# A minibinder for V-type ATP synthase subunit D, mutation by mutation

An arginine on a helix of the target is the feature to keep in view here, because the starting binder meets it with acids, a backbone contact and an aromatic ring all at once. The target is subunit D of a bacterial V-type ATP synthase, and the binder is a 94-residue helical minibinder.

Target sequence: MALALNKTTLKQQRDQAKTYRQYLPSLDLKRQQLQAALKTAVAEQEAIESSIARYNERIEPLYPLLGSTTIATRKITSLVRVGEVVVEEENVVGTRLPVVRKLECEVADYSKWVTPFWVDTLVDALQHMAGLRVRHQVSEQRVSRLEHAVRRITQRVNLFEKVLIPQAEDNIRRIVIFLSDQERAAVVRSKIAKGKQQSTDQPEDDSLAVS

Starting binder sequence: GDDDDDEEDVIEALFYVQFAFQQLSQIVAEFRENRGSSGEFLDEIKQELVDKIVEYFNIFRELWLDDDDNPEIRLLFLILILIMFSMLYLIFNN

Here is the predicted structure of the unmutated complex.
């Protein structure tokens, strides 16, 4: 139906605008909650990246020692592998995010090997690094999904504020102007008809003393 | 909870479908009121309808349908599509 310029449509548009304005705070709260969740997820990712950097600092001095050993680097690095990883989904403000529920790293028993004293340090660092790499990958997905959700909710808020509400308000203004003009025209027609009746139906005692 | 968030998304999408219907209906009514006008003017109204349909279709897809498994939102999208096809039929067959 076209925008009908009548009182029924005016009430409809006023009700719509009222409903949109009442809903908007709830939508904006959802946006704020998602923004806070994103900020938290970014901080968690940065903490993981800092931990990775810390373990890299522990490993870096050991690289030259690998060149002085008779044990192949592949053999040492094969001592550590990622075991069981359980990733589930949680719902955060309507957005499904991956979460690590269980992460196990497996270390082969090398206690019977003749290894230099620094190998225990390297294995420990590799074990922690393997876990951190898994957690970092999950954190990247969490941040990515929250960034997308924040972008979408921000566009939804803007849609209500800049499109839906202003359009309803413009429609209200247009209907009010039209109904006002129509009412003014009806008053003029009534005065013309009343004047015509007075000129044709009024007797000779057409006195206008009372007003 | 999580159920309240899903319901809010459906209500929000419903508001947009209602808005899109109102806007497209106004364009269709403008076409009907101006059937006696020049063919160039009528073609402008037809183009406006097509442009708005594409705009509203894309906005709904981007904001509510993207990877969403909510069957109620999918239903609203189908309703929007049916509305759009119905209005195109009215304009281009009359």
């Amino acid at each position: 139906m076209a925008l009908a310029l009548n009182k029924t449509t005016l009430k409809q548009q006023r009700d719509q605008a009222k409903t949109y304005r009442q809903y908007l705070p709830s939508l904006d709260l959802k946006r704020q909650q998602l923004q806070a969740a994103l900020k938290t997820a970014v901080a968690e990712q940065e903490a993981i990246e800092s931990s990775i950097a810390r373990y890299n600092e522990r490993i870096e001095p050991l690289y030259p020692l690998l060149g002085s050993t008779t044990i192949a680097t592949r053999k040492i690095t094969s001592l550590v592998r990622v075991g069981e990883v359980v990733v589930e989904e949680e719902n955060v403000v309507g957005t499904r995010l991956p979460v690590v529920r269980k992460l196990e790293c497996e270390v082969a028993d090398y206690s019977k090997w003749v290894t230099p004293f620094w190998v225990d340090t390297l294995v420990d660092a590799l074990q922690h690094m393997a876990g951190l790499r898994v957690r970092h990958q999950v954190s990247e997905q969490r941040v990515s999904r929250l960034e997308h959700a924040v972008r979408r909710i921000t566009q939804r808020v803007n849609l209500f504020e800049k499109v839906l509400i202003p359009q309803a308000e413009d429609n209200i203004r247009r209907i009010v102007i039209f109904l006002s003009d129509q009412e003014r025209a009806a008053v003029v027609r009534s005065k013309i008809a009343k004047g015509k009746q007075q000129s044709t139906d009024q007797p000779e005692d057409d006195s206008l003393a009372v007003s | 909870g999580d159920d309240d968030d899903d319901e809010e998304d459906v209500i929000e999408a419903l508001f947009y479908v209602q808005f899109a219907f109102q806007q497209l209906s106004q364009i269709v009514a403008e076409f009907r009121e101006n059937r006696g006008s020049s063919g160039e003017f009528l073609d402008e109204i037809k183009q406006e309808l097509v442009d708005k349909i594409v705009e509203y279709f894309n906005i709904f897809r981007e904001l509510w349908l993207d990877d969403d498994d909510n069957p109620e939102i999918r239903l609203l999208f189908l309703i929007l599509i049916l509305i759009m096809f119905s209005m195109l039929y009215l304009i281009f067959n009359n």

That arginine is the target's Arg156. The binder's Asp9 and Glu12 form salt bridges with it, the backbone of Leu63 hydrogen-bonds to it, and Trp64 lies against it. Around it the site is mostly nonpolar: helix 1 of the binder runs past the target's Tyr20, Tyr23, Leu27, Leu159, Phe160 and Val163, with glutamines (Gln13, Gln16, Gln167) further along. Helix 2 of the binder supplies Leu63 and Trp64.

Nothing here is measured: the structures are models, and each effect on affinity is a computed call that rests on how a structure prediction model rated the interface. Each design below is compared with the reference, meaning the best design so far.

## 1. E12K and F19I

Both mutations sit on helix 1 of the binder. Glu12 contacts the target's Tyr23, Leu27 and Phe160 and forms a salt bridge with Arg156. Phe19 packs against Val163, Leu164 and Gln167.

Together they are expected to reduce affinity greatly, so the reference is unchanged. The model can't place either new side chain reliably. A likely reason is charge: Lys12 would face Arg156 with the same sign. The share due to F19I can't be separated.

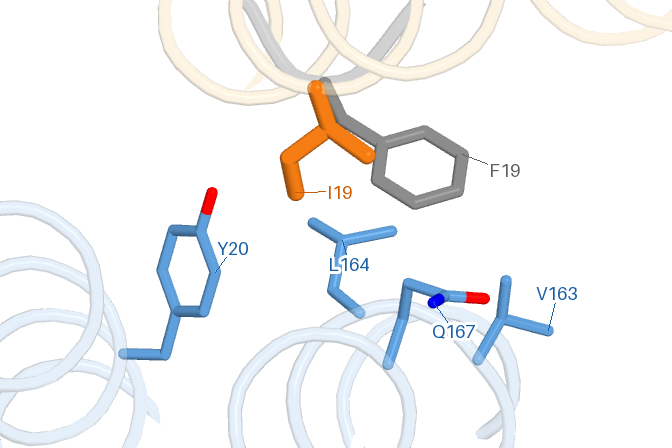
F19I, with the variant laid onto the earlier design's pose: old side chain gray, new one orange, and the target's Tyr20, Val163, Leu164 and Gln167 in blue. Only one of the repeated predictions is pictured each time, with dashes for its possible hydrogen bonds; only those that persist from model to model count as bonds in the text.

## 2. D5Y and E48R

Asp5, near the start of helix 1, has a side chain that hydrogen-bonds to the backbone of the target's Gly94. Glu48, on helix 2, has no lasting contact with the target.

This design is expected to enhance affinity, and it becomes the new reference with both mutations. Tyr5 now lies against the target's Lys30, Val93 and Gly94, while Arg48 still touches nothing steadily. Elsewhere, Gln22 loses its hydrogen bond to Gln13, and Ser25 its contact with Met1. The larger aromatic surface of Tyr5 probably helps, though the pair was not split.

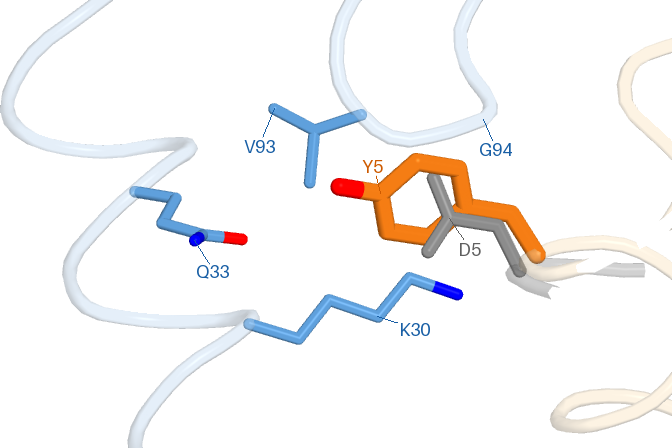
D5Y beside the target's Lys30, Gln33, Val93 and Gly94.

## 3. E7Q and Q26F

Glu7 has no steady partner on the target. Gln26, further down helix 1, rests on the target's Ala2 and Leu3, close to its N-terminus.

No real change in affinity is expected, and the reference stays. Phe26 keeps Leu3 but no longer shows the contact with Ala2, Gln7 remains without a partner, and Gln22 regains its hydrogen bond to the target's Gln13. Phenylalanine is more nonpolar than glutamine, but here it seems to replace one modest contact with another.

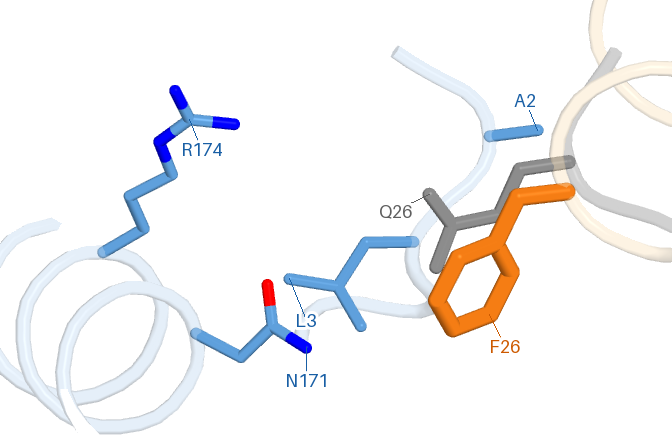
Q26F near the target's Ala2, Leu3, Asn171 and Arg174.

## 4. L63G and L65I

Leu63, near the end of helix 2, does two jobs: its backbone hydrogen-bonds to the target's Arg152 and Arg156, and it packs against Gln155 and Arg156. Leu65 only grazes Arg152.

The prediction is a large drop: the pair is expected to reduce affinity far below the reference, which is kept. Gly63 retains the backbone bond to Arg156 but loses the one to Arg152 and all the packing. Ile65 grazes Arg152 just as leucine did. Having no side chain at position 63 is the likelier problem, though L65I may contribute.

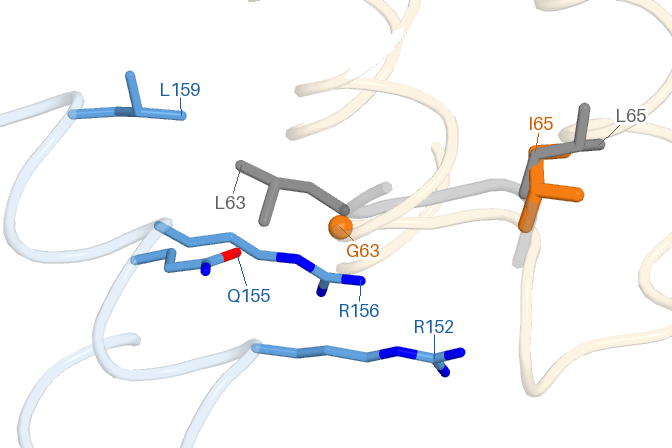
L63G and L65I beside the target's Arg152, Gln155, Arg156 and Leu159.

## 5. L63G and R74D

L63G returns, again removing a side chain that packs on the target's Gln155 and Arg156. Its companion reverses a charge at Arg74 on helix 3, which has no steady contact with the target.

Once more, affinity is expected to be reduced by a large margin, and the reference holds. This time Gly63 keeps its backbone hydrogen bonds to both Arg152 and Arg156, and only the packing disappears. That suggests the backbone bonds are not enough without the leucine side chain, although R74D could matter in ways the contacts don't show.

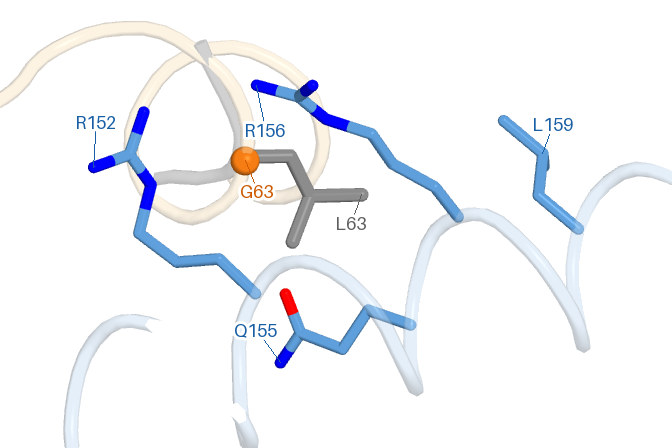
L63G beside the target's Arg152, Gln155, Arg156 and Leu159.

## 6. Q22D and L65I

In the reference, Gln22 on helix 1 lightly touches the target's Gln13 and Gln16, and Leu65 grazes Arg152.

This design is expected to reduce affinity strongly, and it is not carried forward. Asp22 reaches only Gln16, and faintly. Ile65 looks like the leucine it replaces. Nearby, the backbone of Asp66 gains a hydrogen bond to the target's Arg152 while Asp67 loses its salt bridge to the same residue. Asp22 is shorter and charged, which may suit a pair of neutral glutamines less well, but these small shifts hardly explain so large a drop.

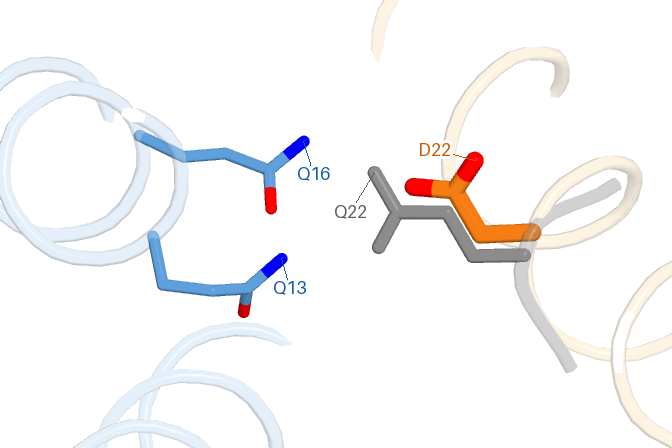
Q22D beside the target's Gln13 and Gln16.

## 7. F15H and D67E

Phe15 sits in the middle of helix 1, packed among the target's Thr19, Tyr20, Tyr23 and Phe160. Asp67, in the loop after helix 2, forms a salt bridge with Arg152.

Affinity is expected to fall a long way, so the reference stays. Neither His15 nor Glu67 settles into a dependable position in the model. Histidine is more polar than phenylalanine and probably fits this largely aromatic patch poorly. D67E keeps the charge on a longer side chain, and its own effect remains unknown.

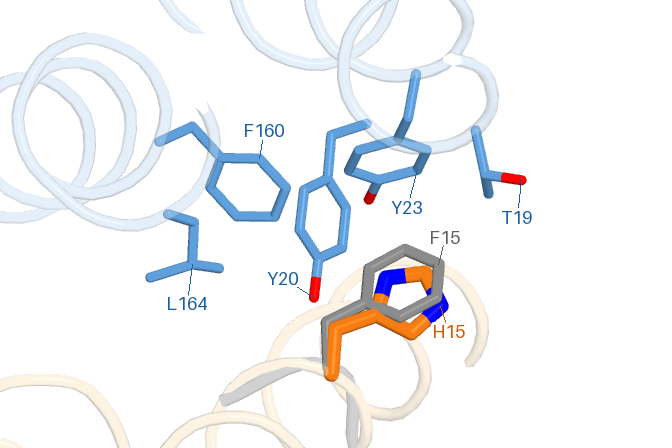
F15H, with the variant laid onto the earlier design's pose, and the target's Thr19, Tyr20, Tyr23, Phe160 and Leu164.

## 8. E62N and L63A

These neighbors lie near the end of helix 2. Glu62 brushes the target's Arg152, while Leu63 combines backbone bonds to Arg152 and Arg156 with packing on Gln155 and Arg156.

The pair is expected to reduce affinity, and the reference is kept. Ala63 holds only the backbone bond to Arg156, and Asn62 lightly meets Arg152 and Gln155. Asp67 loses its salt bridge with Arg152, despite new contacts from Asp2 to Asn91 and from Ile59 to Leu159. Alanine is probably too small to replace leucine's packing, though E62N also removes a negative charge near an arginine.

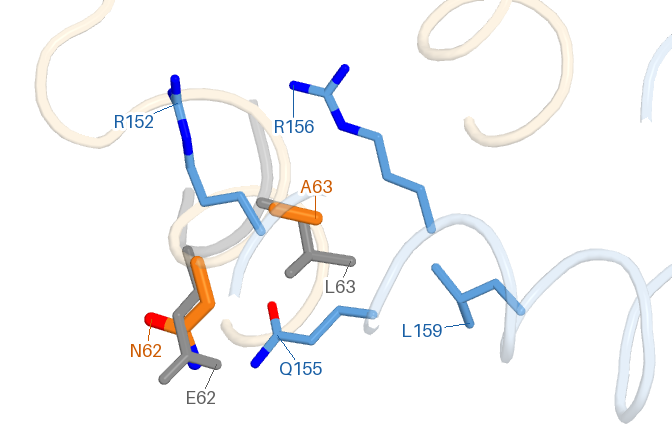
L63A and E62N beside the target's Arg152, Gln155, Arg156 and Leu159.

## 9. Y16R and L63K

Tyr16 on helix 1 packs on the target's Leu159. Leu63 on helix 2 covers Gln155 and Arg156 and bonds through its backbone to Arg152 and Arg156.

With both changed, the design is expected to reduce affinity severely, and the reference remains. Neither Arg16 nor Lys63 is placed with any certainty. The likely trouble is positive charge, which suits neither nonpolar Leu159 nor the target's own arginines. Which mutation costs more can't be told.

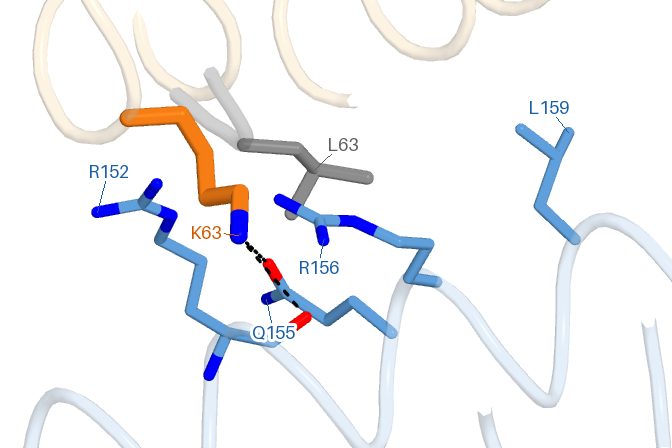
L63K beside the target's Arg152, Gln155, Arg156 and Leu159.

## 10. E12D and E62M

Glu12 now shows a hydrogen bond to the target's Tyr23, packing on Tyr23 and Leu27, and its salt bridge with Arg156. Glu62 just touches Arg152.

A large loss is predicted: this design is expected to reduce affinity well below the reference, which doesn't change. The model gives no trustworthy position for Asp12 or Met62. Aspartate has the same charge as glutamate but a shorter side chain, so it may not serve Arg156 and the nonpolar neighbors together. E62M, which removes a charge, may share the blame.

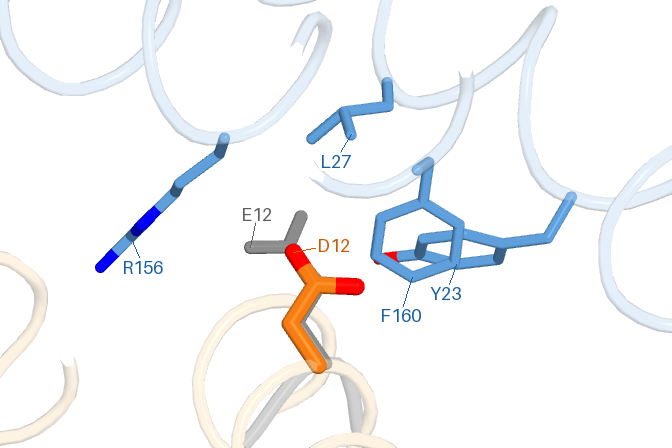
E12D, with the variant laid onto the earlier design's pose, and the target's Tyr23, Leu27, Arg156 and Phe160.

## 11. E8Y and R32Y

Glu8 on helix 1 meets the target through its backbone, which hydrogen-bonds to Tyr23. Arg32, near the far end of the same helix, has no steady contact.

Affinity is expected to stay about level, and the reference is retained. Tyr8 packs on Tyr23 in place of the backbone bond, and Tyr32 is still without a partner. At Arg152, a backbone bond from Asp66 appears as the Asp67 salt bridge goes. The gains and losses may simply offset each other.

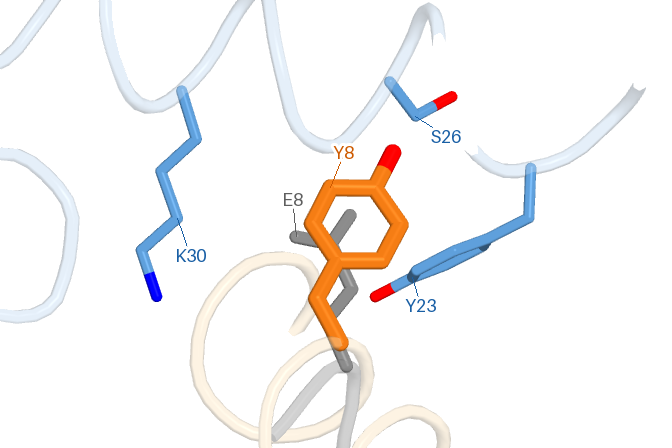
E8Y near the target's Tyr23, Ser26 and Lys30.

## 12. E8Q and F15L

Glu8 again offers its backbone bond to the target's Tyr23. Phe15 packs on Thr19, Tyr20, Tyr23 and Phe160.

Here the pair is expected to enhance affinity, and both mutations enter the new reference. Leu15 touches the same target residues that Phe15 did. Gln8 gives up the backbone bond and only skims Lys30, while Gln22 hydrogen-bonds to Gln13 again. Leucine, unlike histidine, keeps this spot nonpolar, which fits its being tolerated. The contacts don't show where the gain comes from, or which mutation brings it.

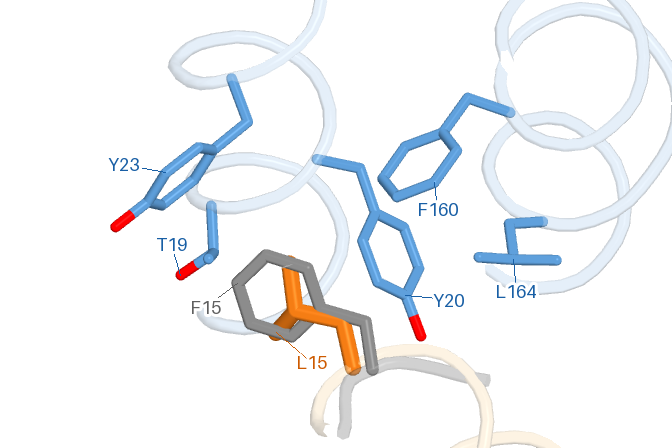
F15L among the target's Thr19, Tyr20, Tyr23, Phe160 and Leu164.

## 13. G1S and D2E

Gly1 makes no steady contact. Asp2, at the start of helix 1, hydrogen-bonds to the target's Asn91 and packs on it.

No meaningful shift in affinity is expected, so the reference stands. Glu2 still packs on Asn91 but without the hydrogen bond, and Ser1 remains free of the target. The charge is the same in both acids, so the exchange is a mild one.

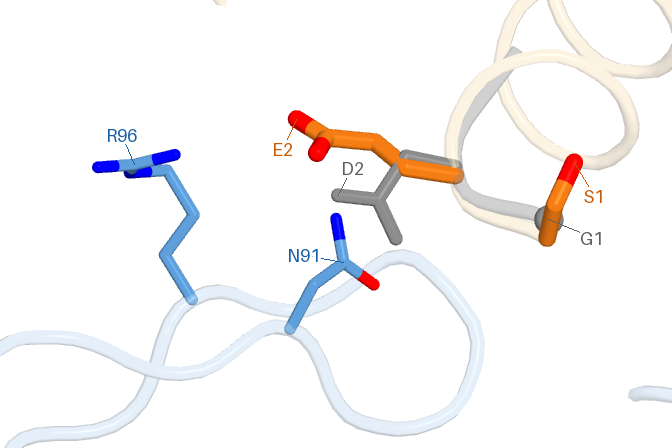
D2E and G1S near the target's Asn91 and Arg96.

## 14. D2E and L63G

D2E appears again, at the contact with the target's Asn91, now alongside L63G, which strips the side chain resting on Gln155 and Arg156.

The combination is expected to reduce affinity, and the reference is kept. Glu2 has no steady contact this time, and Gly63 keeps only its backbone bond to Arg156. Hydrogen bonds from Gln22 to Gln13 and from the backbone of Glu62 to Arg152 also vanish, while Glu12 gains packing on Phe160. Since D2E made little difference beside G1S, the lost leucine packing is the likelier cause.

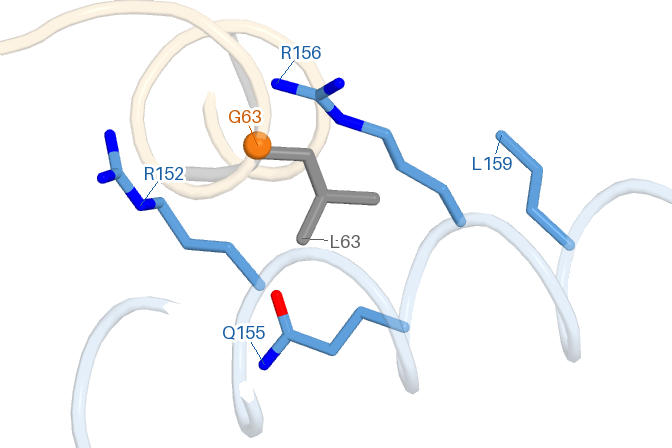
L63G beside the target's Arg152, Gln155, Arg156 and Leu159.

## 15. Y16H and E33A

Tyr16 lies on the target's Leu159. Glu33, at the end of helix 1, lightly touches Met1 and Ala2.

Affinity is expected to be much reduced, leaving the reference in place. The model is unsure where both His16 and Ala33 belong. Histidine offers a smaller, more polar ring against a nonpolar leucine, a plausible reason, but E33A was not tested separately.

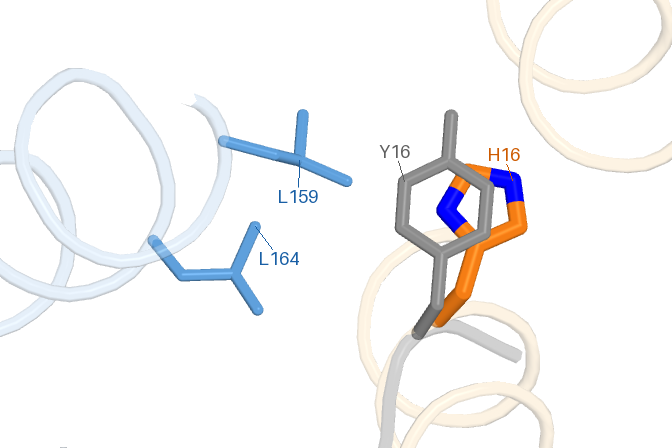
Y16H, with the variant laid onto the earlier design's pose, and the target's Leu159 and Leu164.

## 16. Q26F and M84I

Gln26 packs on the target's Leu3. Met84 is on helix 3, without a steady target contact.

The design is expected to leave affinity essentially unchanged, and the reference is not replaced. Phe26 packs on Met1 as well as Leu3, and Glu30 gains a hydrogen bond to the backbone of Met1. Ile84 stays out of contact. The extra nonpolar contact at this edge of the site appears to be worth little.

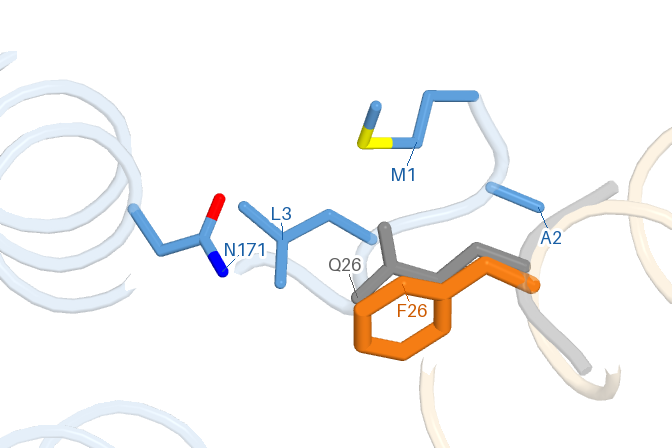
Q26F near the target's Met1, Ala2, Leu3 and Asn171.

## 17. D4E and Q26F

Asp4 has no steady partner, and Gln26 again sits on the target's Leu3.

Once again affinity is expected to hold steady, and the reference continues. Phe26 packs on Leu3, as glutamine did, and Glu4 contacts nothing lasting. With the main contact unchanged, a flat result is unsurprising.

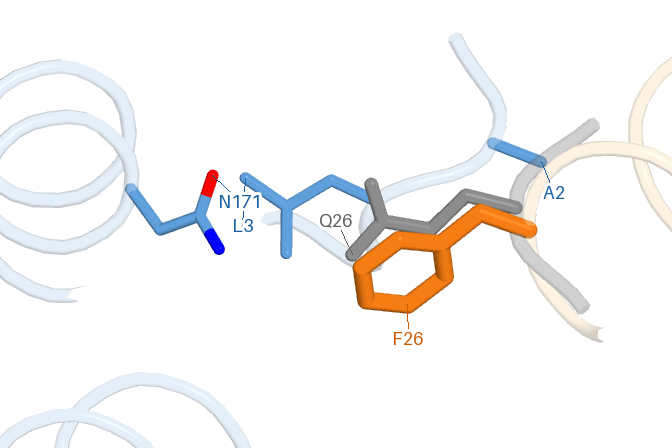
Q26F near the target's Ala2, Leu3 and Asn171.

## 18. V54E and L63G

Val54, on helix 2, makes no steady contact with the target. Leu63 has its usual backbone bonds to Arg152 and Arg156 and its packing on Gln155 and Arg156.

This pair is expected to reduce affinity, and the reference stays as it was. Gly63 keeps the backbone bond to Arg156 alone, and the backbone bond from Glu62 to Arg152 is lost. Missing leucine packing is again the simplest explanation, though V54E adds a charge whose effect is unclear.

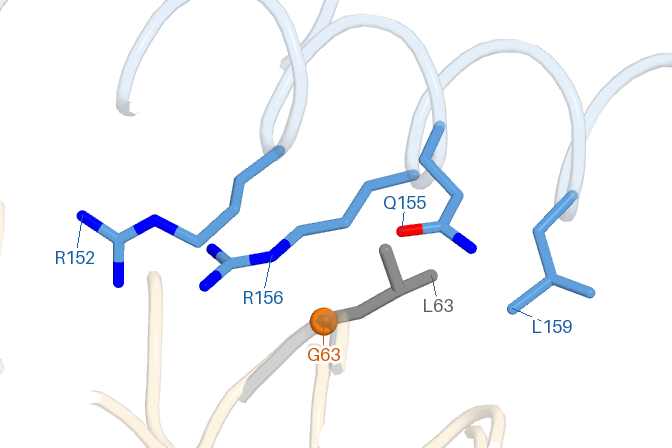
L63G beside the target's Arg152, Gln155, Arg156 and Leu159.

## The final design and what this target wants

The best design overall is the reference set by E8Q and F15L, which also carries D5Y and E48R. It is expected to bind better than the starting design.

Final binder sequence: GDDDYDEQDVIEALLYVQFAFQQLSQIVAEFRENRGSSGEFLDEIKQRLVDKIVEYFNIFRELWLDDDDNPEIRLLFLILILIMFSMLYLIFNN

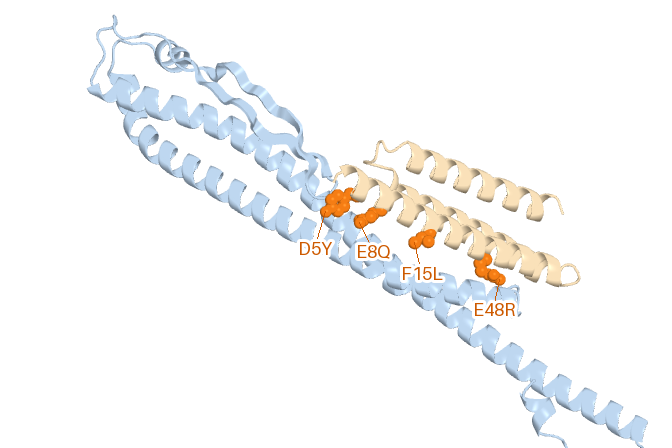
The whole final complex, with the target pale blue, the binder pale orange, and the side chains that differ from the start as orange spheres.

The predictions favor a binder that answers Arg156 with acid and covers the surrounding surface with nonpolar side chains. At position 12 they favor glutamate: both lysine and the shorter aspartate come with large predicted losses, though each had a companion mutation. Position 63 wants leucine. Glycine, alanine and lysine all accompany predicted losses, even when the backbone bonds survive.

Position 15 wants a nonpolar side chain: leucine is in the final design, while histidine appears in a much weaker one. Position 16 favors tyrosine against Leu159 over arginine or histidine. Position 5 appears to suit an aromatic residue beside Lys30, Val93 and Gly94, with the caveat that D5Y was only tried with E48R. Keeping Phe19 and Gln22 is the cautious choice, since their replacements were tested once each, in pairs.

Position 26 is more forgiving, as phenylalanine repeatedly changes little there. What the predictions advise against is positive charge near Arg152 and Arg156, polar replacements in the nonpolar stretch, and trimming Leu63.